# Refining a minibinder against an insect UBC core domain

The target is a UBC core domain-containing protein from Endopterygota, the insects that undergo complete metamorphosis.

Target sequence: MSGIAIARLAEERKAWRKDHPFGFVARPTKNPDGSLNLMSWECAIPGKKSTPWEGGLYKLRMIFKDDYPSSPPKCKFEPPLFHPNVYPSGTVCLSLLDEEKDWRPAITIKQILLGIQDLLNEPNVKDPAQAEAYTIYCQNRLEYEKRVKAQARAMAPQE

The starting binder is a helical protein of 83 residues: MLEELLEKAKEAKTPRERGIYFRQIAELVREERFDLQELENAYQRIHDIFFATDGSGISAAYEAITAVEKALEEEEKAEAARQ

A model of the two together, with the target as the first chain:
Amino acid sequence: MSGIAIARLAEERKAWRKDHPFGFVARPTKNPDGSLNLMSWECAIPGKKSTPWEGGLYKLRMIFKDDYPSSPPKCKFEPPLFHPNVYPSGTVCLSLLDEEKDWRPAITIKQILLGIQDLLNEPNVKDPAQAEAYTIYCQNRLEYEKRVKAQARAMAPQE
Amino acid sequence: MLEELLEKAKEAKTPRERGIYFRQIAELVREERFDLQELENAYQRIHDIFFATDGSGISAAYEAITAVEKALEEEEKAEAARQ
Repeated sequence: MSGIAIARLAEERKAWRKDHPFGFVARPTKNPDGSLNLMSWECAIPGKKSTPWEGGLYKLRMIFKDDYPSSPPKCKFEPPLFHPNVYPSGTVCLSLLDEEKDWRPAITIKQILLGIQDLLNEPNVKDPAQAEAYTIYCQNRLEYEKRVKAQARAMAPQE
Repeated sequence: MLEELLEKAKEAKTPRERGIYFRQIAELVREERFDLQELENAYQRIHDIFFATDGSGISAAYEAITAVEKALEEEEKAEAARQ
């Protein structure tokens, strides 16, 4: 029910503003009339320290359905990332975000974003979502890390 | 003025210039009192600028975001205490 989803997302917005992980950004977008659209969020995930992802700030959109929190949001990197578990569209492939796998209604936006950050440096070889990054990851780890570091530099915000 | 600083941050031509205005916003919000509507508007506009510019002036933008978050929490508590 959209009323339940809106109430839950309003609650999550307040919780996020009071306590969010350092370096993460997340907020609802706006409808054309200027009001908040709680069903669509713009987010930014920093690359984890001491990984090839460090320094990059990876933007993604979370899109919620009317039956949230019964169903997970669709999480989509914009622009799409070079990563074995990210579809060419940018959509994140993660069991935490799969209603038939590990999704549970109690999972929060904070937990989703932290889980996606962990996924960046912990690819799941059993769930390939794009051929390019998956193939390189499996066949040439040196080249994979080189590509990830170049991406981190390209997606580093300017001071 | 908060609104003037927000507009200057939006119109800034370089990350350094934008960062200056974001830091001024953070300082203003810490030092002066704003109502919930003003703070909500600032919060959303800082994020609009952040995403439109791919995080230009990131350290200062994040500082402004967190300053407004703290001010929002304090004003929400103050409003609750008045009821």

The site spans a helix, strands and loops of the target. It includes basic residues (R13, R17, K18, R27, K30 and K59), nonpolar strand residues (V25, A44 and L57), a loop around H20 to G23, and the tail from P157 to E159. The binder faces it mainly with helices 3 and 4 and the loop between them.

All structures here are computed, and every binding outcome is a prediction from a modeled interface, not a measurement. Each step alters the working design, meaning the best so far, and is compared with it. Changes always refer to binder residues.

## Step 1: D48K and F50E

D48K with F50E is a large predicted loss for binding. On helix 3, D48 forms salt bridges with target R27 and K30, while F50 rests against target V25 and L57. The variant cannot be placed reliably on the target. Lysine probably meets repulsion, and glutamate brings charge to a nonpolar surface, so either could be responsible. Neither is kept.

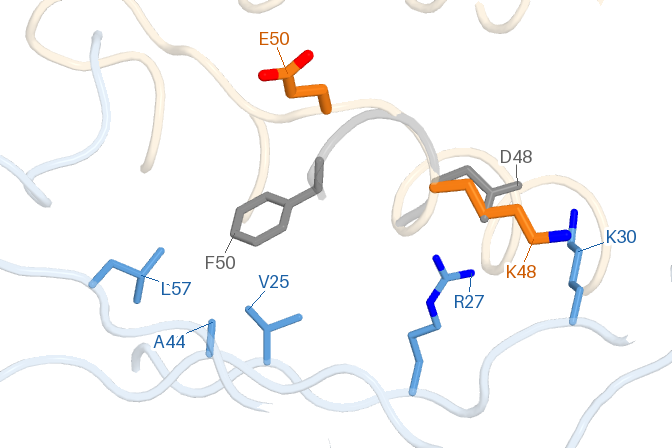
F50E and D48K, overlaid on the earlier pose, with old side chains gray, new ones orange, and target V25, R27, K30, A44 and L57 blue. Dashes in these pictures mark polar contacts in a single prediction; the text follows the consensus of the predictions, so the two can differ.

## Step 2: S59N

With S59N in place, the binder is predicted to bind worse. S59, on helix 4, hydrogen-bonds to target E159. Asparagine still touches that residue but bonds to it through the backbone, which may be a less favorable arrangement. The working design keeps serine.

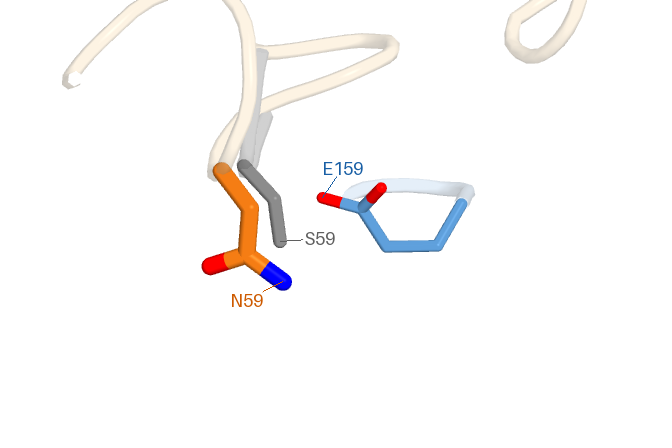
S59N beside target E159.

## Step 3: R16L, H47W and G55Y

Together, R16L, H47W and G55Y strongly disfavor predicted binding. Beforehand, R16 on helix 2 grazes target E159, H47 on helix 3 lies against target R27, and the loop residue G55 brushes target P157 and Q158. No dependable complex emerges afterward. The larger rings may crowd the interface, or the loop may need glycine's flexibility. The set is discarded.

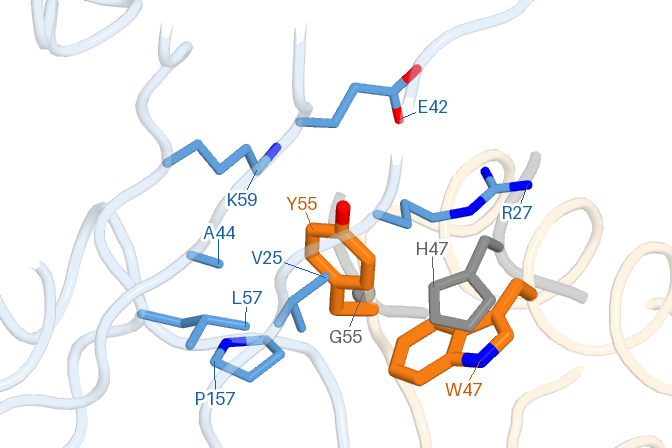
G55Y and H47W among target residues including V25, R27, L57 and P157.

## Step 4: P15Y, D48Q and I58K

P15Y, D48Q and I58K are expected to make the binder much less potent. P15 on helix 2 and I58 on helix 4 normally nestle against the target's tail, and D48 pairs with target R27 and K30. The variant's position is uncertain. Plausibly, glutamine gives up charge attraction while added bulk and charge disturb the tail contacts. None is carried forward.

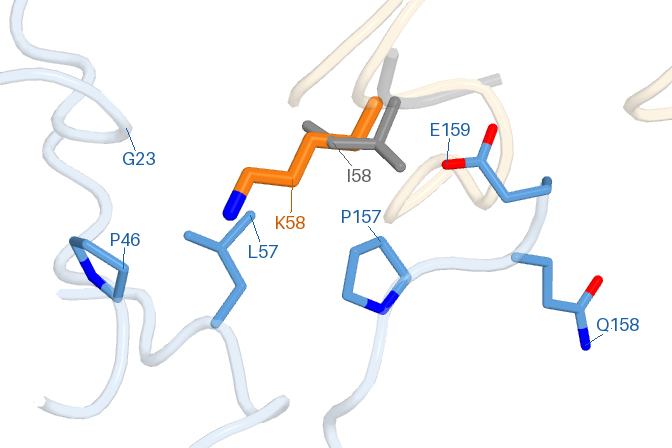
I58K, overlaid on the earlier pose, near target L57, P157, Q158 and E159.

## Step 5: Q44E, H47L and S59N

Swapped into the working design, Q44E, H47L and S59N boost predicted binding. Q44 on helix 3 hydrogen-bonds to target R13 and touches target K30 and L36. Glutamate, similar in shape but charged, forms salt bridges with target R13, R27 and K30. L47 preserves histidine's contact with target R27, and N59 again makes a backbone bond to target E159.

Elsewhere, binder F50 reaches target A44, binder I58 gains a backbone bond to target E159, and binder Y62 loses its bond to the backbone of target F24. Since S59N alone is unfavorable, the helix 3 changes probably supply the benefit, with charge matching an attractive but unisolated explanation. All three enter the working design.

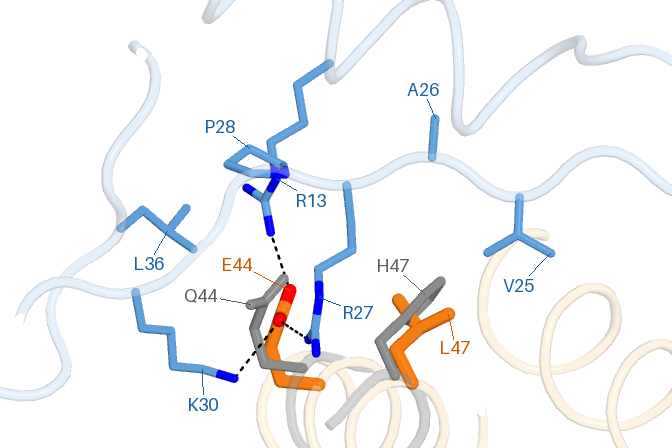
Q44E and H47L facing target R13, V25, R27, K30 and L36.

## Step 6: P15N, E40W and E73M

The combination of P15N, E40W and E73M is a predicted loss. N15 gives up proline's contact with the target's tail. On helix 3, E40's salt bridges with target R13 and R17 give way to tryptophan leaning on R17. On helix 4, position 73 moves from target K18 to target F22.

The whole binder shifts: its E44 trades target R13 for R17, and its Y43 and F50 lose target R17 and V25, respectively. The new contacts apparently fail to compensate, and the changes are dropped.

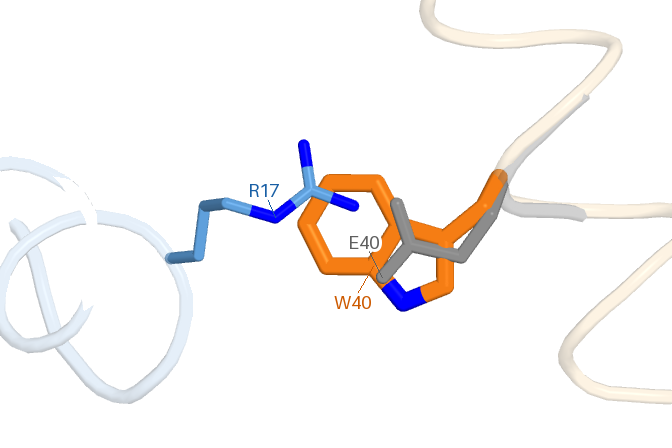
E40W beside target R17, with the old binder overlaid on the new pose.

## Step 7: E11N and D35S

With E11N and D35S, the binder is predicted to bind better. Position 11 is on helix 1 and position 35 in a loop, and neither touches the target consistently before or after. The contacts do not explain this gain. Both changes join the working design.

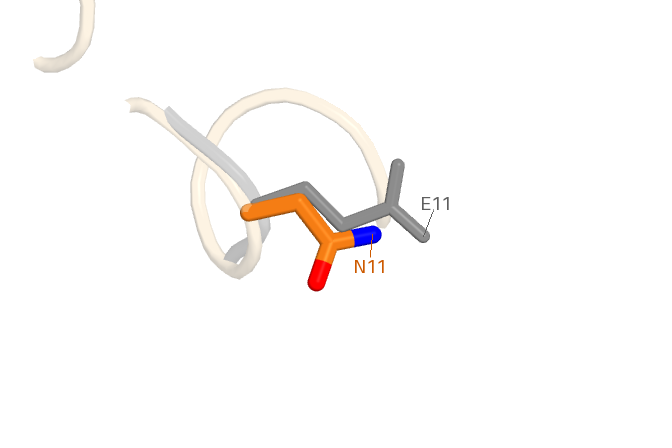
E11N, with no target residue near enough to show.

## Step 8: E40R and F50Q

E40R and F50Q weigh heavily against modeled binding. They replace the acid that pairs with target R13 and R17 and the ring that covers target V25, A44 and L57, leaving no trustworthy placement. Arginine would face like charges, and polar glutamine is probably a poor cover for that nonpolar patch. Both are set aside.

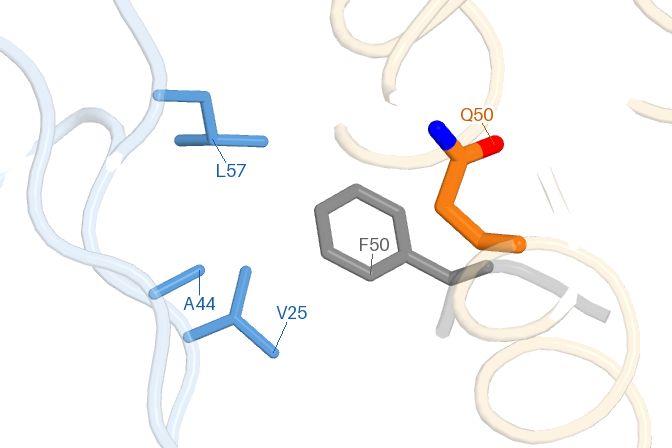
F50Q, overlaid on the earlier pose, against target V25, A44 and L57.

## Step 9: E40D, F51Y and E73D

E40D, F51Y and E73D are predicted to leave the binder far less potent. D40 retains the salt bridges with target R13 and R17, and D73 turns a contact with target K18 into a salt bridge. On helix 3, Y51 keeps phenylalanine's contacts with target V25 and E42 but exchanges target R27 and C43 for K59.

Some polar contacts appear elsewhere, while binder E44, F50 and Y62 lose target K30, A44 and V25, respectively. The added hydroxyl may disturb packing over the strands, although the contacts hardly account for so large a drop. The working design stands.

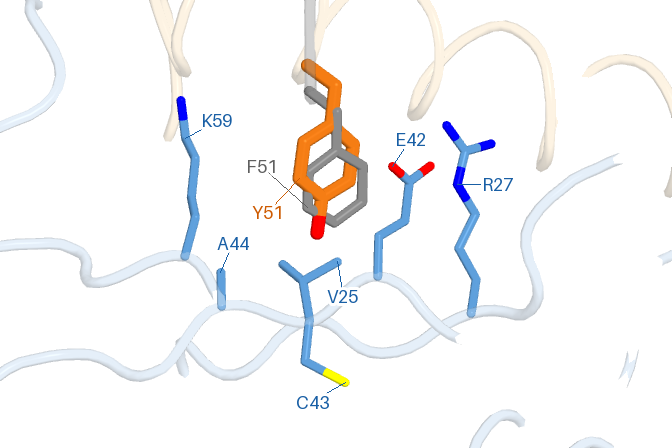
F51Y among target V25, R27, E42, C43, A44 and K59.

## Step 10: E40D and N59H

Introducing E40D and N59H leaves predicted binding about the same. The shorter acid still reaches target R13 and R17, and H59, like the asparagine it replaces, only skims target E159. Aspartate thus seems tolerated at position 40, which points toward F51Y, E73D or the combination as the trouble in step 9. Neither change is adopted.

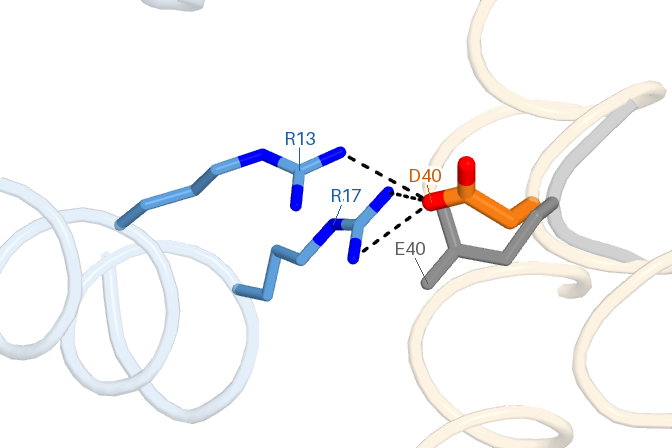
E40D beside target R13 and R17.

## Step 11: E40Q, I58V and E73I

E40Q, I58V and E73I amount to a loss in computed binding. Neutral Q40 loses the salt bridges with target R13 and R17 and finds no lasting partner. V58 still touches target P157 and E159, and I73 still touches target K18. Binder E76 picks up target R17, but binder E44 and F50 lose target K30 and A44. The missing charge at position 40 is a plausible cause, though not tested alone. The set is dropped.

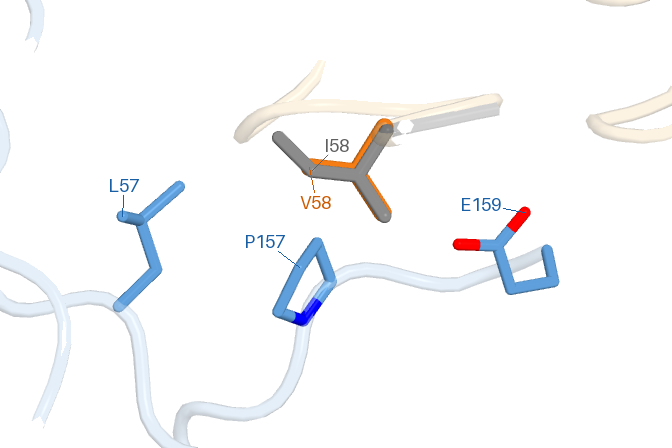
I58V near target L57, P157 and E159.

## Step 12: E44K

With E44K, the binder is expected to bind far worse. E44 forms salt bridges with target R13, R27 and K30, whereas the lysine variant finds no convincing position. This single change suggests that the basic cluster repels a positive side chain. It also fits step 5, where glutamate replaces neutral glutamine in an improved design. E44 stays.

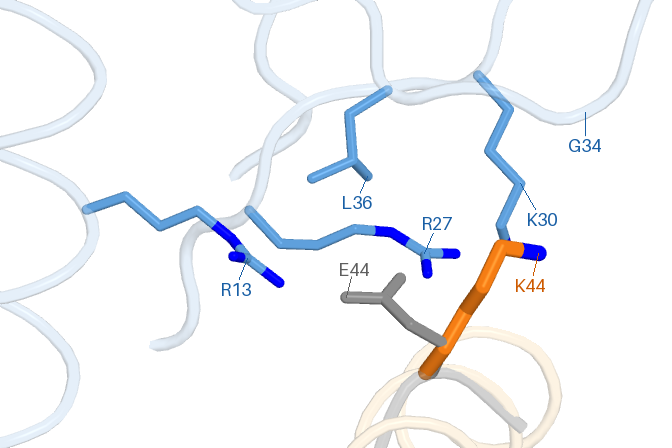
E44K, overlaid on the earlier pose, near target R13, R27, K30, G34 and L36.

## Step 13: D48Y and D54Y

D48Y and D54Y sharply disfavor predicted binding. D48 pairs with target R27 and K30, and D54, in the binder's loop, pairs with target K59. With tyrosines there, the complex cannot be modeled with confidence. Lost charge, added bulk or both could be to blame. The aspartates remain.

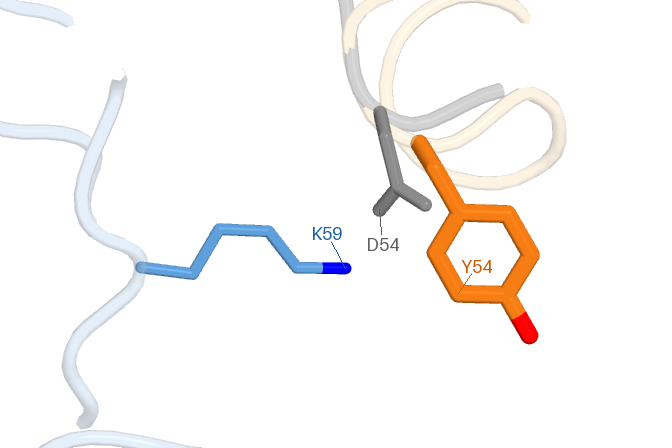
D54Y, overlaid on the earlier pose, beside target K59.

## Step 14: Y43Q and Y62N

Y43Q and Y62N are predicted to render the binder much weaker. Y43 on helix 3 lies against target R17. Y62 on helix 4 contacts target H20, F22, G23 and V25, hydrogen-bonding to H20 and to the target backbone at P21 and G23. The variant has no reliable placement, perhaps because small amides cannot replace the rings' reach and surface. Both tyrosines stay.

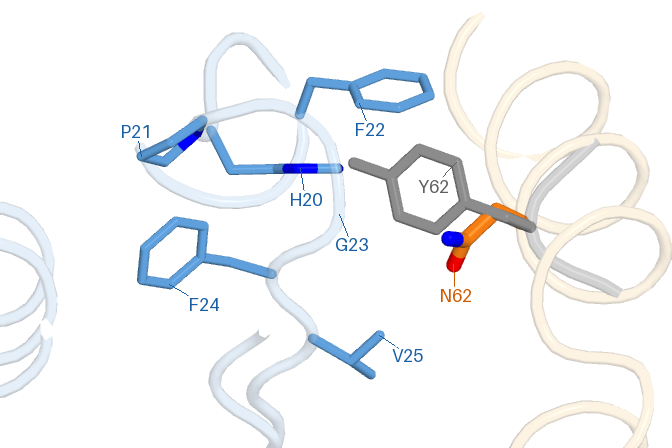
Y62N, overlaid on the earlier pose, beside target residues H20 through V25.

## Step 15: F22Y

Placed in the working design, F22Y improves predicted binding. The binder's position 22, on helix 2, makes no persistent target contact with either ring. Binder F50 and Y62 even lose contact with target A44 and V25, so the interface offers no explanation. The change is kept.

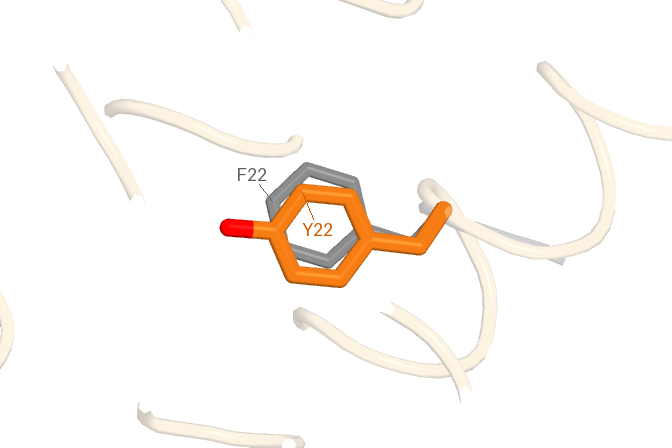
Binder F22Y, with no target residue near enough to show.

## The final design and what the target wants

The best design carries E11N, F22Y, D35S, Q44E, H47L and S59N. Its interface is confidently modeled, and it is predicted to bind far better than the start.

Final sequence: MLEELLEKAKNAKTPRERGIYYRQIAELVREERFSLQELENAYERILDIFFATDGSGINAAYEAITAVEKALEEEEKAEAARQ

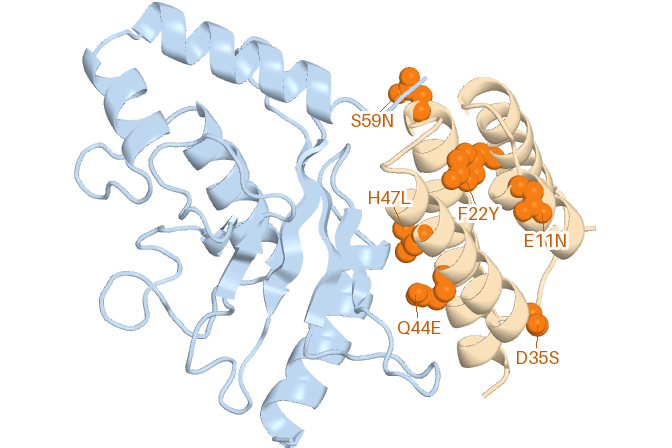
The final complex, with the target pale blue, the binder pale orange and the changed side chains as orange spheres.

The predictions favor acids facing the target's basic residues: glutamate or aspartate at binder position 40 for target R13 and R17, and glutamate at 44 for target R13, R27 and K30. They also support keeping binder D48 for target R27 and K30, and binder D54 for target K59.

Alongside these charges, they favor binder F50 and F51 over the target's strands, Y43 against its helix, Y62 at its H20 loop, and nonpolar P15 and I58 against its tail. Leucine serves at position 47. Most of this evidence comes from grouped changes, so individual preferences are inferences. Changes away from the interface can also help, for reasons the contacts do not reveal.

The predictions argue most directly against lysine at position 44. They also caution against removing the other interface acids, putting polar residues at 50, shrinking the interface tyrosines, or adding bulky rings at 47 and 55 together.